# Redesigning a minibinder against an HD domain-containing protein

The target is an HD domain-containing protein from Bacillota.

Target sequence: MRQDIINYISKEVEFRCKQPSNFFGMGCFYHIKAVVNNAELIADRYNADREVVIIAAWLHDIASVTDYSLYEEHHIHGARIAEEILKELNYQPDKIKLVQQCIKNHRGSVLNGKQTKEEVCIADADAISHFDNVPSLLYLAYVKKNLDFIEGVEFVKNKLKRSFEKLSDESKELYKDKYQSVMKLLDY

Starting binder sequence: PFDEYRRMLKKYAQEEDEEEAMKILRKLLKILQDILENSDLDPDEREELEKIIERTKVEIIITFMLQ

Co-folded model of the target and the binder:
């Protein structure tokens, strides 16, 4: 495991997230950390390259946190930025390609290619993070969007439903009970 | 110019997919910023438009966090 690369990348991502020019704010960093944690937890289950998964999870939003103008083509710009960083760190070229594929496909869509185990791991980890962060979703609904009681609960339930529906079949089986428990907790 | 804004706002209100909502919100922000830059607005109109722009930025941030 190239821990030197992981340490460098996590510090670089934190630095970019902290910049005043970061349109999305410091919340990006905490989201990225949550995705890294969940991706690491499921990587072995998917028989995925754990190192690639951790690196890809750290870098998956790199275009957006670097420059808001890059958001429109963030899958392309993110892959380019990741390649630049990883080449400078002498990462193995075949693994750089895997990381780039993960970044291009991290939102659960497939862009005209095979879906690797690492790609599935990142996409699922992103969705799974919402099951663990229901208080954050309720905060967004009630405080940031200023929704009333019924509107806020439905907003969160609909988001969790969409997140569960886009999971791979394996992750659906693993997280079905957790998803159902959270949905039942939100029943009124 | 405001007709285009109103059309896009209706599309956003109906969109549940965060990726598509983000596309709509980004276009809304661009429309609003073009109006601010290119229109002869009195101070009250300018202030109101700036508030709408800031709210639109907040919606973009929220939508990004939900993805």
């Amino acid at each position: 495991m190239r821990q030197d690369i992981i340490n460098y990348i996590s510090k670089e991502v934190e630095f970019r997230c902290k910049q005043p020019s970061n349109f999305f704010g410091m919340g990006c960093f905490y989201h990225i950390k949550a995705v890294v944690n969940n991706a690491e937890l499921i990587a072995d289950r998917y028989n995925a390259d754990r190192e690639v998964v951790i690196i890809a999870a750290w870098l998956h939003d790199i275009a957006s946190v670097t420059d808001y103008s890059l958001y429109e083509e963030h899958h392309i710009h993110g892959a380019r930025i990741a390649e630049e960083i990883l080449k400078e760190l002498n990462y193995q070229p075949d693994k750089i390609k895997l990381v780039q594929q993960c970044i291009k496909n991290h939102r659960g869509s497939v862009l005209n290619g095979k879906q690797t185990k690492e790609e599935v791991c990142i996409a699922d980890a992103d969705a799974i993070s919402h099951f663990d962060n229901v208080p954050s979703l309720l905060y967004l609904a009630y405080v940031k969007k200023n929704l009333d009681f019924i509107e806020g609960v439905e907003f969160v339930k609909n988001k969790l439903k969409r997140s569960f529906e886009k999971l791979s079949d394996e992750s659906k089986e693993l997280y079905k009970d957790k998803y159902q428990s959270v949905m039942k907790l939100l029943d009124y | 110019p405001f007709d285009e804004y109103r059309r896009m706002l209706k599309k956003y209100a109906q969109e549940e997919d965060e990726e598509e909502a983000m596309k709509i919100l980004r276009k809304l922000l661009k429309i609003l910023q073009d109006i601010l830059e290119n229109s002869d607005l009195d101070p009250d109109e300018r202030e109101e438009l700036e508030k709408i722009i800031e709210r639109t930025k907040v919606e973009i941030i929220i939508t990004f966090m939900l993805q």

All structures and binding effects described here are computed, and none has been measured.

## Round 1: E16Q+E19Y

In the E16Q+E19Y mutant, predicted target binding is preserved. On binder helix 2, Tyr19 rests against target Arg107, which Glu19 only grazes. In the preceding loop, Gln16 loses the backbone hydrogen bond that Glu16 makes to target Arg162. The gain and loss may cancel, and the starting design remains the parent sequence.

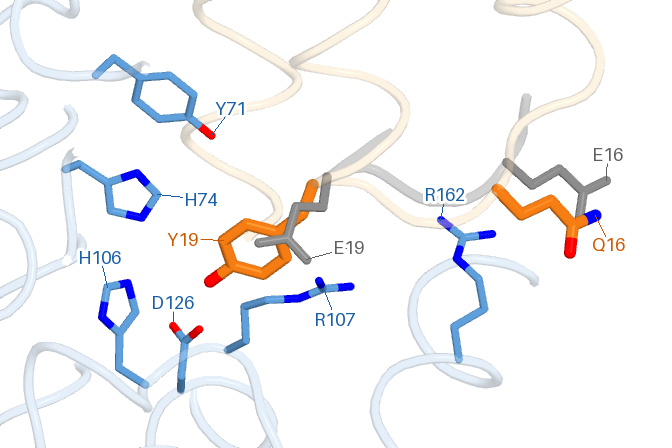
E19Y and E16Q near target Tyr71, Arg107 and Arg162, with old side chains in gray, new ones in orange and target residues in blue. Here and below, any dashes link polar atoms that lie close in one sampled model; the text counts only contacts that most of the models share.

## Round 2: E18D+R26I+K57A

After E18D+R26I+K57A, modelled binding remains comparable. On binder helix 2, the shorter Asp18 gives up salt bridges to target Lys159 and Arg162, while Ile26 still touches target Tyr68 and Tyr71 but loses the hydrogen bond to Tyr68. On helix 3, Ala57 meets target Phe23 as lysine does. A new hydrogen bond from binder Glu19 to target His74 may offset the losses. The parent sequence is unchanged.

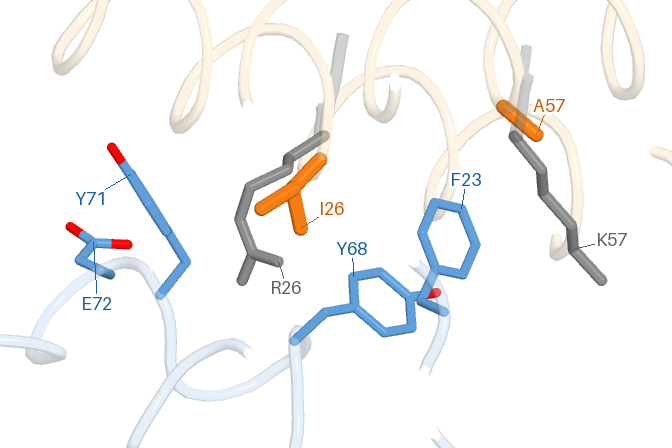
R26I and K57A beside target Phe23, Tyr68, Tyr71 and Glu72.

## Round 3: I62L+M65I+Q67S

Following I62L+M65I+Q67S, the binder is expected to bind as strongly as before. On its third helix, residue 62 moves from target Lys144 and Lys145 to Tyr139 and Leu140, and residue 65 trades target Phe24 for His31. The binder's terminal Ser67 loses glutamine's hydrogen bonds to target Tyr71 and Arg107 but keeps a backbone bond to His130, suggesting that the side-chain bonds are dispensable here. None of these substitutions is kept.

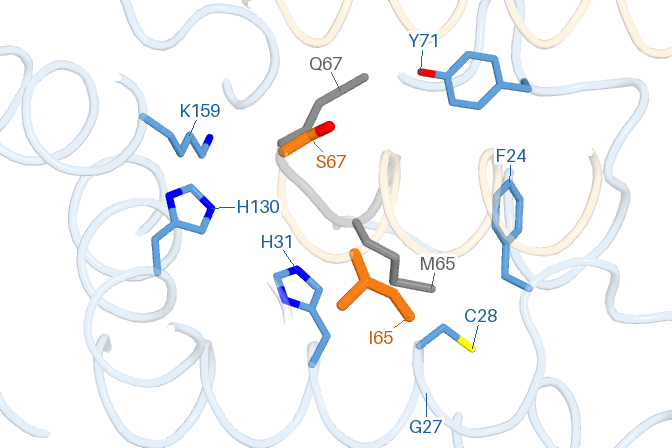
M65I and Q67S with target Phe24, Cys28, His31, Tyr71 and His130.

## Round 4: E59S+I62V

The E59S+I62V variant is predicted to bind far more strongly. On binder helix 3, Ser59 lies against target Lys144, replacing the salt bridge from Glu59 to target Lys145. Val62 leaves those lysines for target Ser136 and Leu140. Binder helix 1 also gains contacts: Tyr12 and Ala13 meet target Lys144 and Lys145, respectively, and Tyr12 adds a backbone hydrogen bond to the latter.

Remodelling helix 3 may free the lysines to engage helix 1, repaying the lost salt bridge, though neither substitution is tested alone. Both enter the parent sequence.

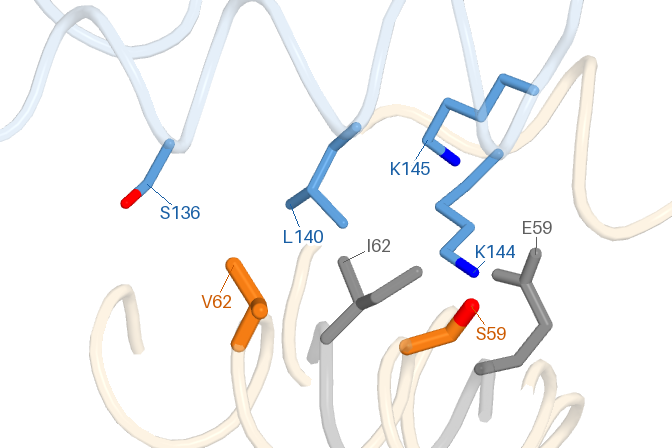
I62V and E59S beside target Ser136, Leu140, Lys144 and Lys145.

## Round 5: S59Q+V62F+Q67R

With S59Q+V62F+Q67R, the modelled complex holds about as well as before. Binder Gln59 hydrogen-bonds to the backbone of target Lys144, and Phe62 shifts to target Tyr139 and Lys144. Binder Arg67 forms a salt bridge with target Asp61 but approaches the similarly charged Arg107, while binder Glu18 loses its salt bridges. Since larger residues are tolerated at 59 and 62, small size alone seems not to explain round 4. The parent sequence stands.

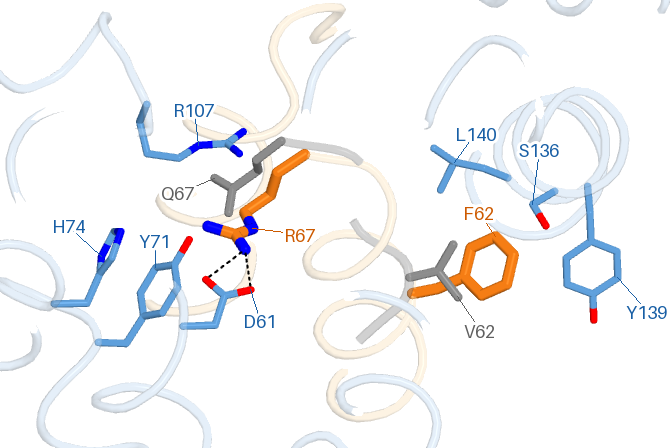
Q67R and V62F among target Asp61, Arg107, Tyr139 and Leu140.

## Round 6: K57G+M65Y+Q67E

In the K57G+M65Y+Q67E mutant, predicted binding is greatly diminished. In the parent sequence, Lys57 contacts target Phe23, Met65 fits against target Gly27, Cys28 and His31, and Gln67 bonds to target Tyr71 and Arg107. The variant cannot be placed reliably, so its contacts offer no explanation. Glycine could loosen helix 3, tyrosine could crowd its site, or glutamate could repel target Asp61. All three are discarded.

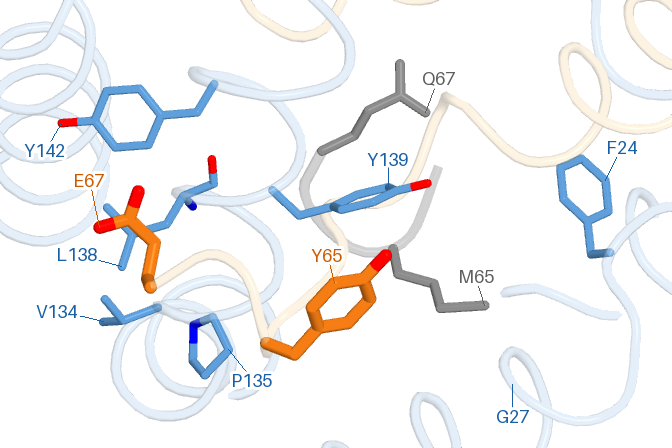
Q67E and M65Y, with the variant laid onto the earlier design's pose and target Phe24, Gly27, Pro135 and Tyr139 drawn.

## Round 7: E18L+F64R

After E18L+F64R, computed binding deteriorates sharply, and the binder adopts a different pose. Binder Phe64, on helix 3, nestles among target Phe24, Asp61, Ser64 and Tyr71, whereas Arg64 finds no lasting partner. Binder residue 18 abandons its salt bridges to target Lys159 and Arg162 and lands on Tyr30. A charge probably suits the aromatic-lined site poorly, although either substitution could contribute. Neither is retained.

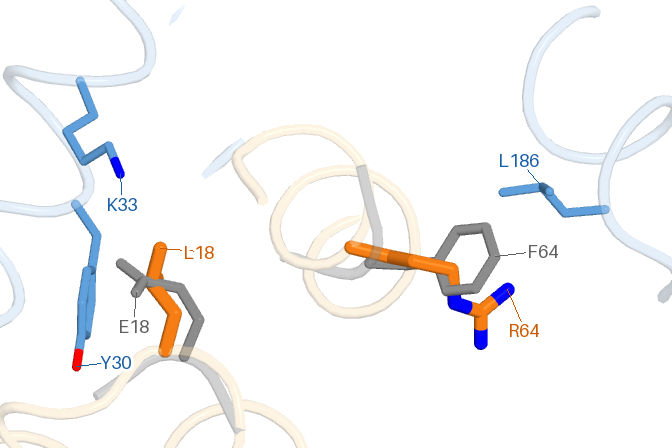
F64R and E18L, with the old binder laid onto the new pose and target Tyr30, Lys33 and Leu186 drawn.

## Round 8: E19W+K57Q

Following E19W+K57Q, the binder is expected to bind much more weakly. Its Trp19 spreads over target Tyr71, His74 and Arg107, but its Gln67 loses hold of that arginine, and Gln57 no longer rests on target Phe23. Tyrosine at 19 and alanine at 57 are tolerated in earlier rounds, so tryptophan's extra bulk or the lost Phe23 contact may be responsible. The parent sequence stays.

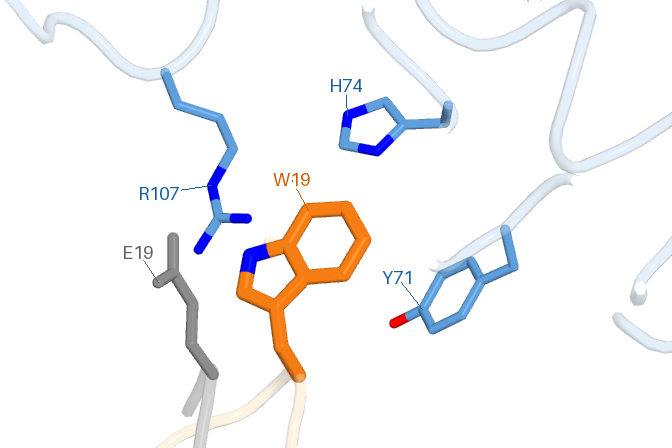
E19W beside target Tyr71, His74 and Arg107.

## Round 9: A13R+V58S

The A13R+V58S variant is predicted to bind more strongly. On binder helix 3, Val58 leans on target Tyr139 and Lys144, whereas Ser58 hydrogen-bonds to that lysine, and binder Val62 picks up the tyrosine. On helix 1, Arg13 keeps alanine's contact with target Lys145. A hydroxyl plausibly suits lysine's charged tip, though its effect is not isolated. Despite losing the salt bridge from binder Glu18 to target Lys159, this variant becomes the parent sequence.

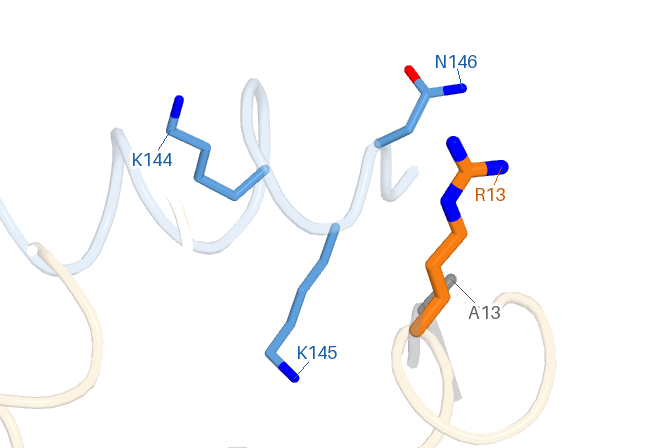
A13R next to target Lys144, Lys145 and Asn146.

## Round 10: I61A+T63V

With I61A+T63V, the computed complex stays as stable as before. On binder helix 3, Ala61 keeps target Phe24 but no longer reaches Phe23, while Val63 settles against target Leu140, which threonine only brushes. Binder Arg13 also gains hydrogen bonds to the target backbone at Lys145 and Asn146. These gains may balance the lost hydrophobic contact, and the pair is not carried forward.

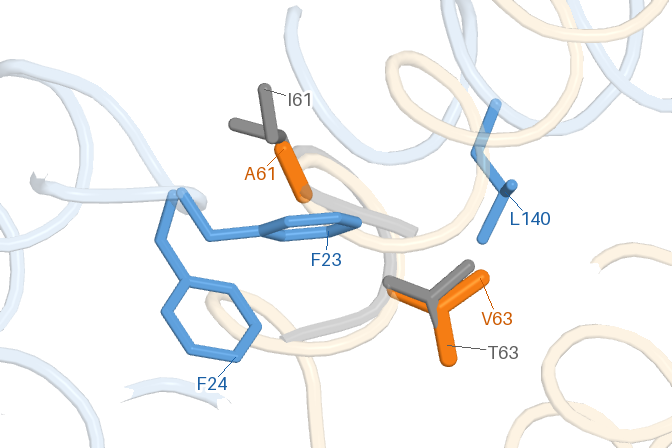
I61A and T63V with target Phe23, Phe24 and Leu140.

## Round 11: E15L+R26K

In the E15L+R26K mutant, predicted binding is diminished. Binder Lys26 keeps arginine's salt bridge to target Glu72 but loses the Tyr68 hydrogen bond and the Tyr71 contact. Isoleucine lacks the same bond in round 2 without an overall penalty, so the contact may matter more. In the binder's loop, Leu15 preserves the backbone bond to target Lys145, though losing a negative charge near that lysine could also cost something. Both substitutions are dropped.

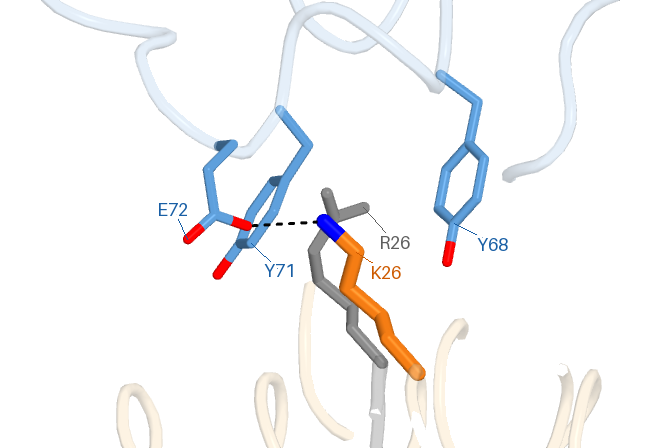
R26K beside target Tyr68, Tyr71 and Glu72.

## Round 12: Y12F+E18D+L66N

After Y12F+E18D+L66N, modelled binding improves. At the end of binder helix 3, Asn66 keeps leucine's contacts with target Leu137 and Leu140 and adds hydrogen bonds to Asn133 and Ser136. An amide appears well matched to this partly polar site.

Binder Asp18 restores the salt bridge to target Lys159, and Phe12 lies against target Lys144 as well as Lys145. The credit cannot be divided among the three substitutions, and all join the parent sequence.

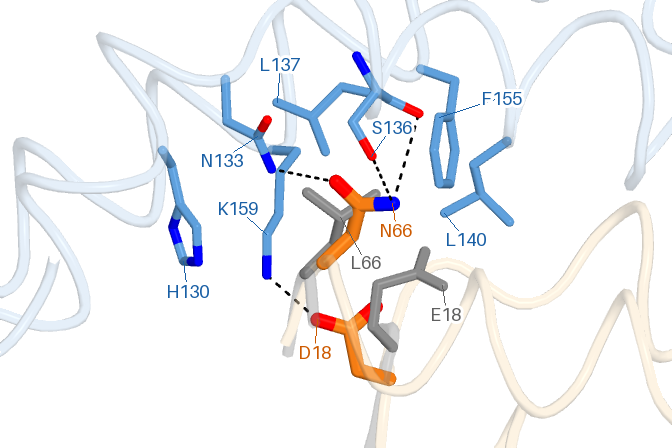
L66N and E18D among target Asn133, Ser136, Leu140 and Lys159.

## Round 13: E19L+M22A

Following E19L+M22A, the binder is expected to bind far more weakly. On its second helix, Leu19 cannot make the salt bridge that Glu19 now forms with target Arg107. Binder Ala22 still touches target Tyr71, but binder Arg26 loses that ring and its hydrogen bond to target Tyr68. The charge and the long methionine may together hold helix 2 in place. The parent sequence keeps both.

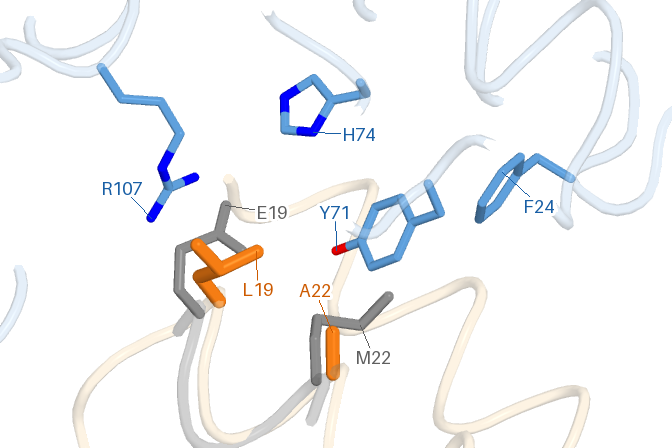
E19L and M22A near target Phe24, Tyr71, His74 and Arg107.

## Round 14: V62L+F64L

The V62L+F64L variant is predicted to bind much less strongly. Binder Leu62 keeps valine's partners, but Leu64 retains only target Phe24, losing Asp61, Ser64 and Tyr71. Binder Asn66 also loses part of its grip on target Ser136. Because position 62 tolerates leucine in round 3, the missing ring at 64 is the likelier cause, though this remains an inference. The variant is set aside.

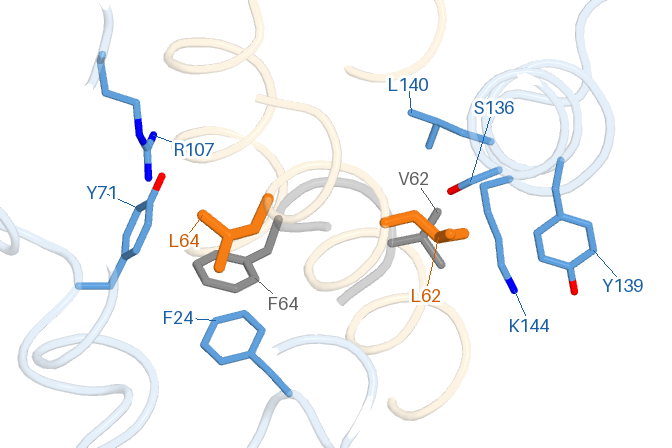
F64L and V62L with target Phe24, Tyr71, Tyr139 and Leu140.

## Round 15: F12K+A21D

Owing to F12K+A21D, the modelled complex weakens greatly. Binder Lys12 loses phenylalanine's hold on target Lys144 and Lys145, plausibly through charge repulsion. The adjoining binder loop also lets go, with Glu15 losing its bond to target Lys145 and Glu16 leaving target Phe155 and Asn158. Asp21, on binder helix 2, gains a salt bridge to target Lys145, apparently too little to compensate. Neither substitution is adopted.

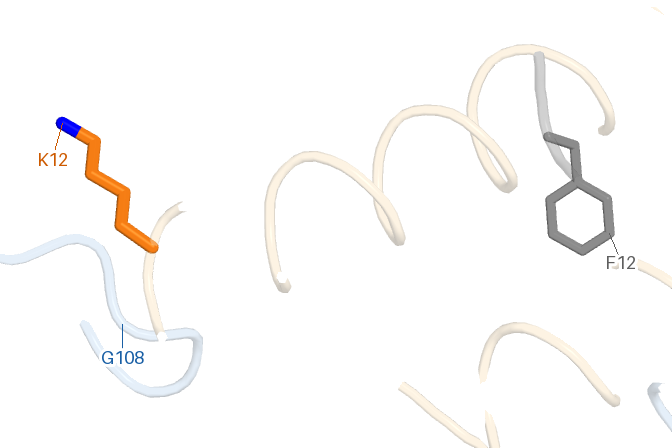
F12K, with the old binder laid onto the new pose and target Gly108 drawn.

## Round 16: E15I+I61E

In the E15I+I61E mutant, computed binding is diminished. Binder Ile15 keeps the backbone bond to target Lys145, while Glu61 touches target Phe24 but loses Phe23. Alanine loses the same contact in round 10 with no net cost, so placing a charge beside these rings may be the problem. As in round 11, a hydrophobic residue at 15 could also contribute. The parent sequence is unchanged.

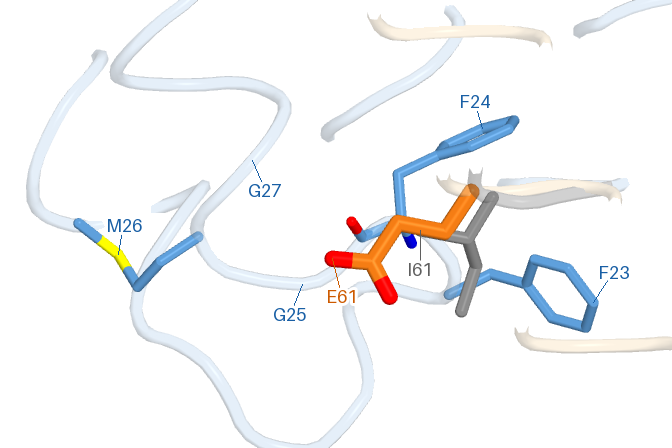
I61E beside target Phe23, Phe24 and Gly27.

## The final design

The best design combines E59S+I62V, A13R+V58S and Y12F+E18D+L66N. It is predicted to bind far better than the starting design, with a confidently modelled interface.

Final binder sequence: PFDEYRRMLKKFRQEEDDEEAMKILRKLLKILQDILENSDLDPDEREELEKIIERTKSSIIVTFMNQ

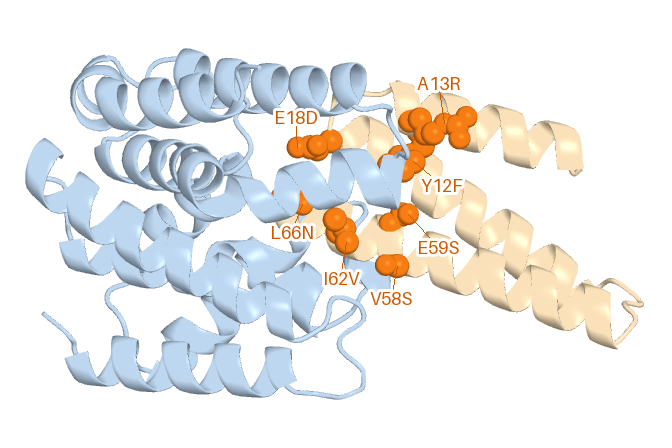
The whole final complex, with the target in pale blue, the binder in pale orange and side chains that differ from the start as orange spheres.

## What this target wants from a binder

Every round combines substitutions, so preferences at single positions are inferred. On binder helix 3, the predictions favor an aromatic Phe64 between target Phe24 and Tyr71, with nonpolar residues at 60, 61 and 65 covering target Phe23, Phe24, Gly27 and Cys28. They also favor a hydrophobic residue at 62 near target Leu140, uncharged polar residues at 58 and 59 near target Lys144, and an amide at 66 for target Asn133 and Ser136. Binder position 67 accepts glutamine, serine or arginine.

On helix 1, they favor an aromatic residue at 12 against target Lys144 and Lys145. On helix 2, they favor acidic residues at 18 and 19 facing target Lys159 and Arg107, with Met22 and Arg26 covering the target's Tyr68 and Tyr71 patch, although tyrosine at 19 and isoleucine at 26 are tolerated.

The predictions disfavor binder variants that remove the ring at 12 or 64, put glutamate at 61 or 67, or make position 15 hydrophobic. The same caution applies to those with leucine at 18, tryptophan or leucine at 19, alanine at 22, lysine at 26, glycine or glutamine at 57, or tyrosine at 65.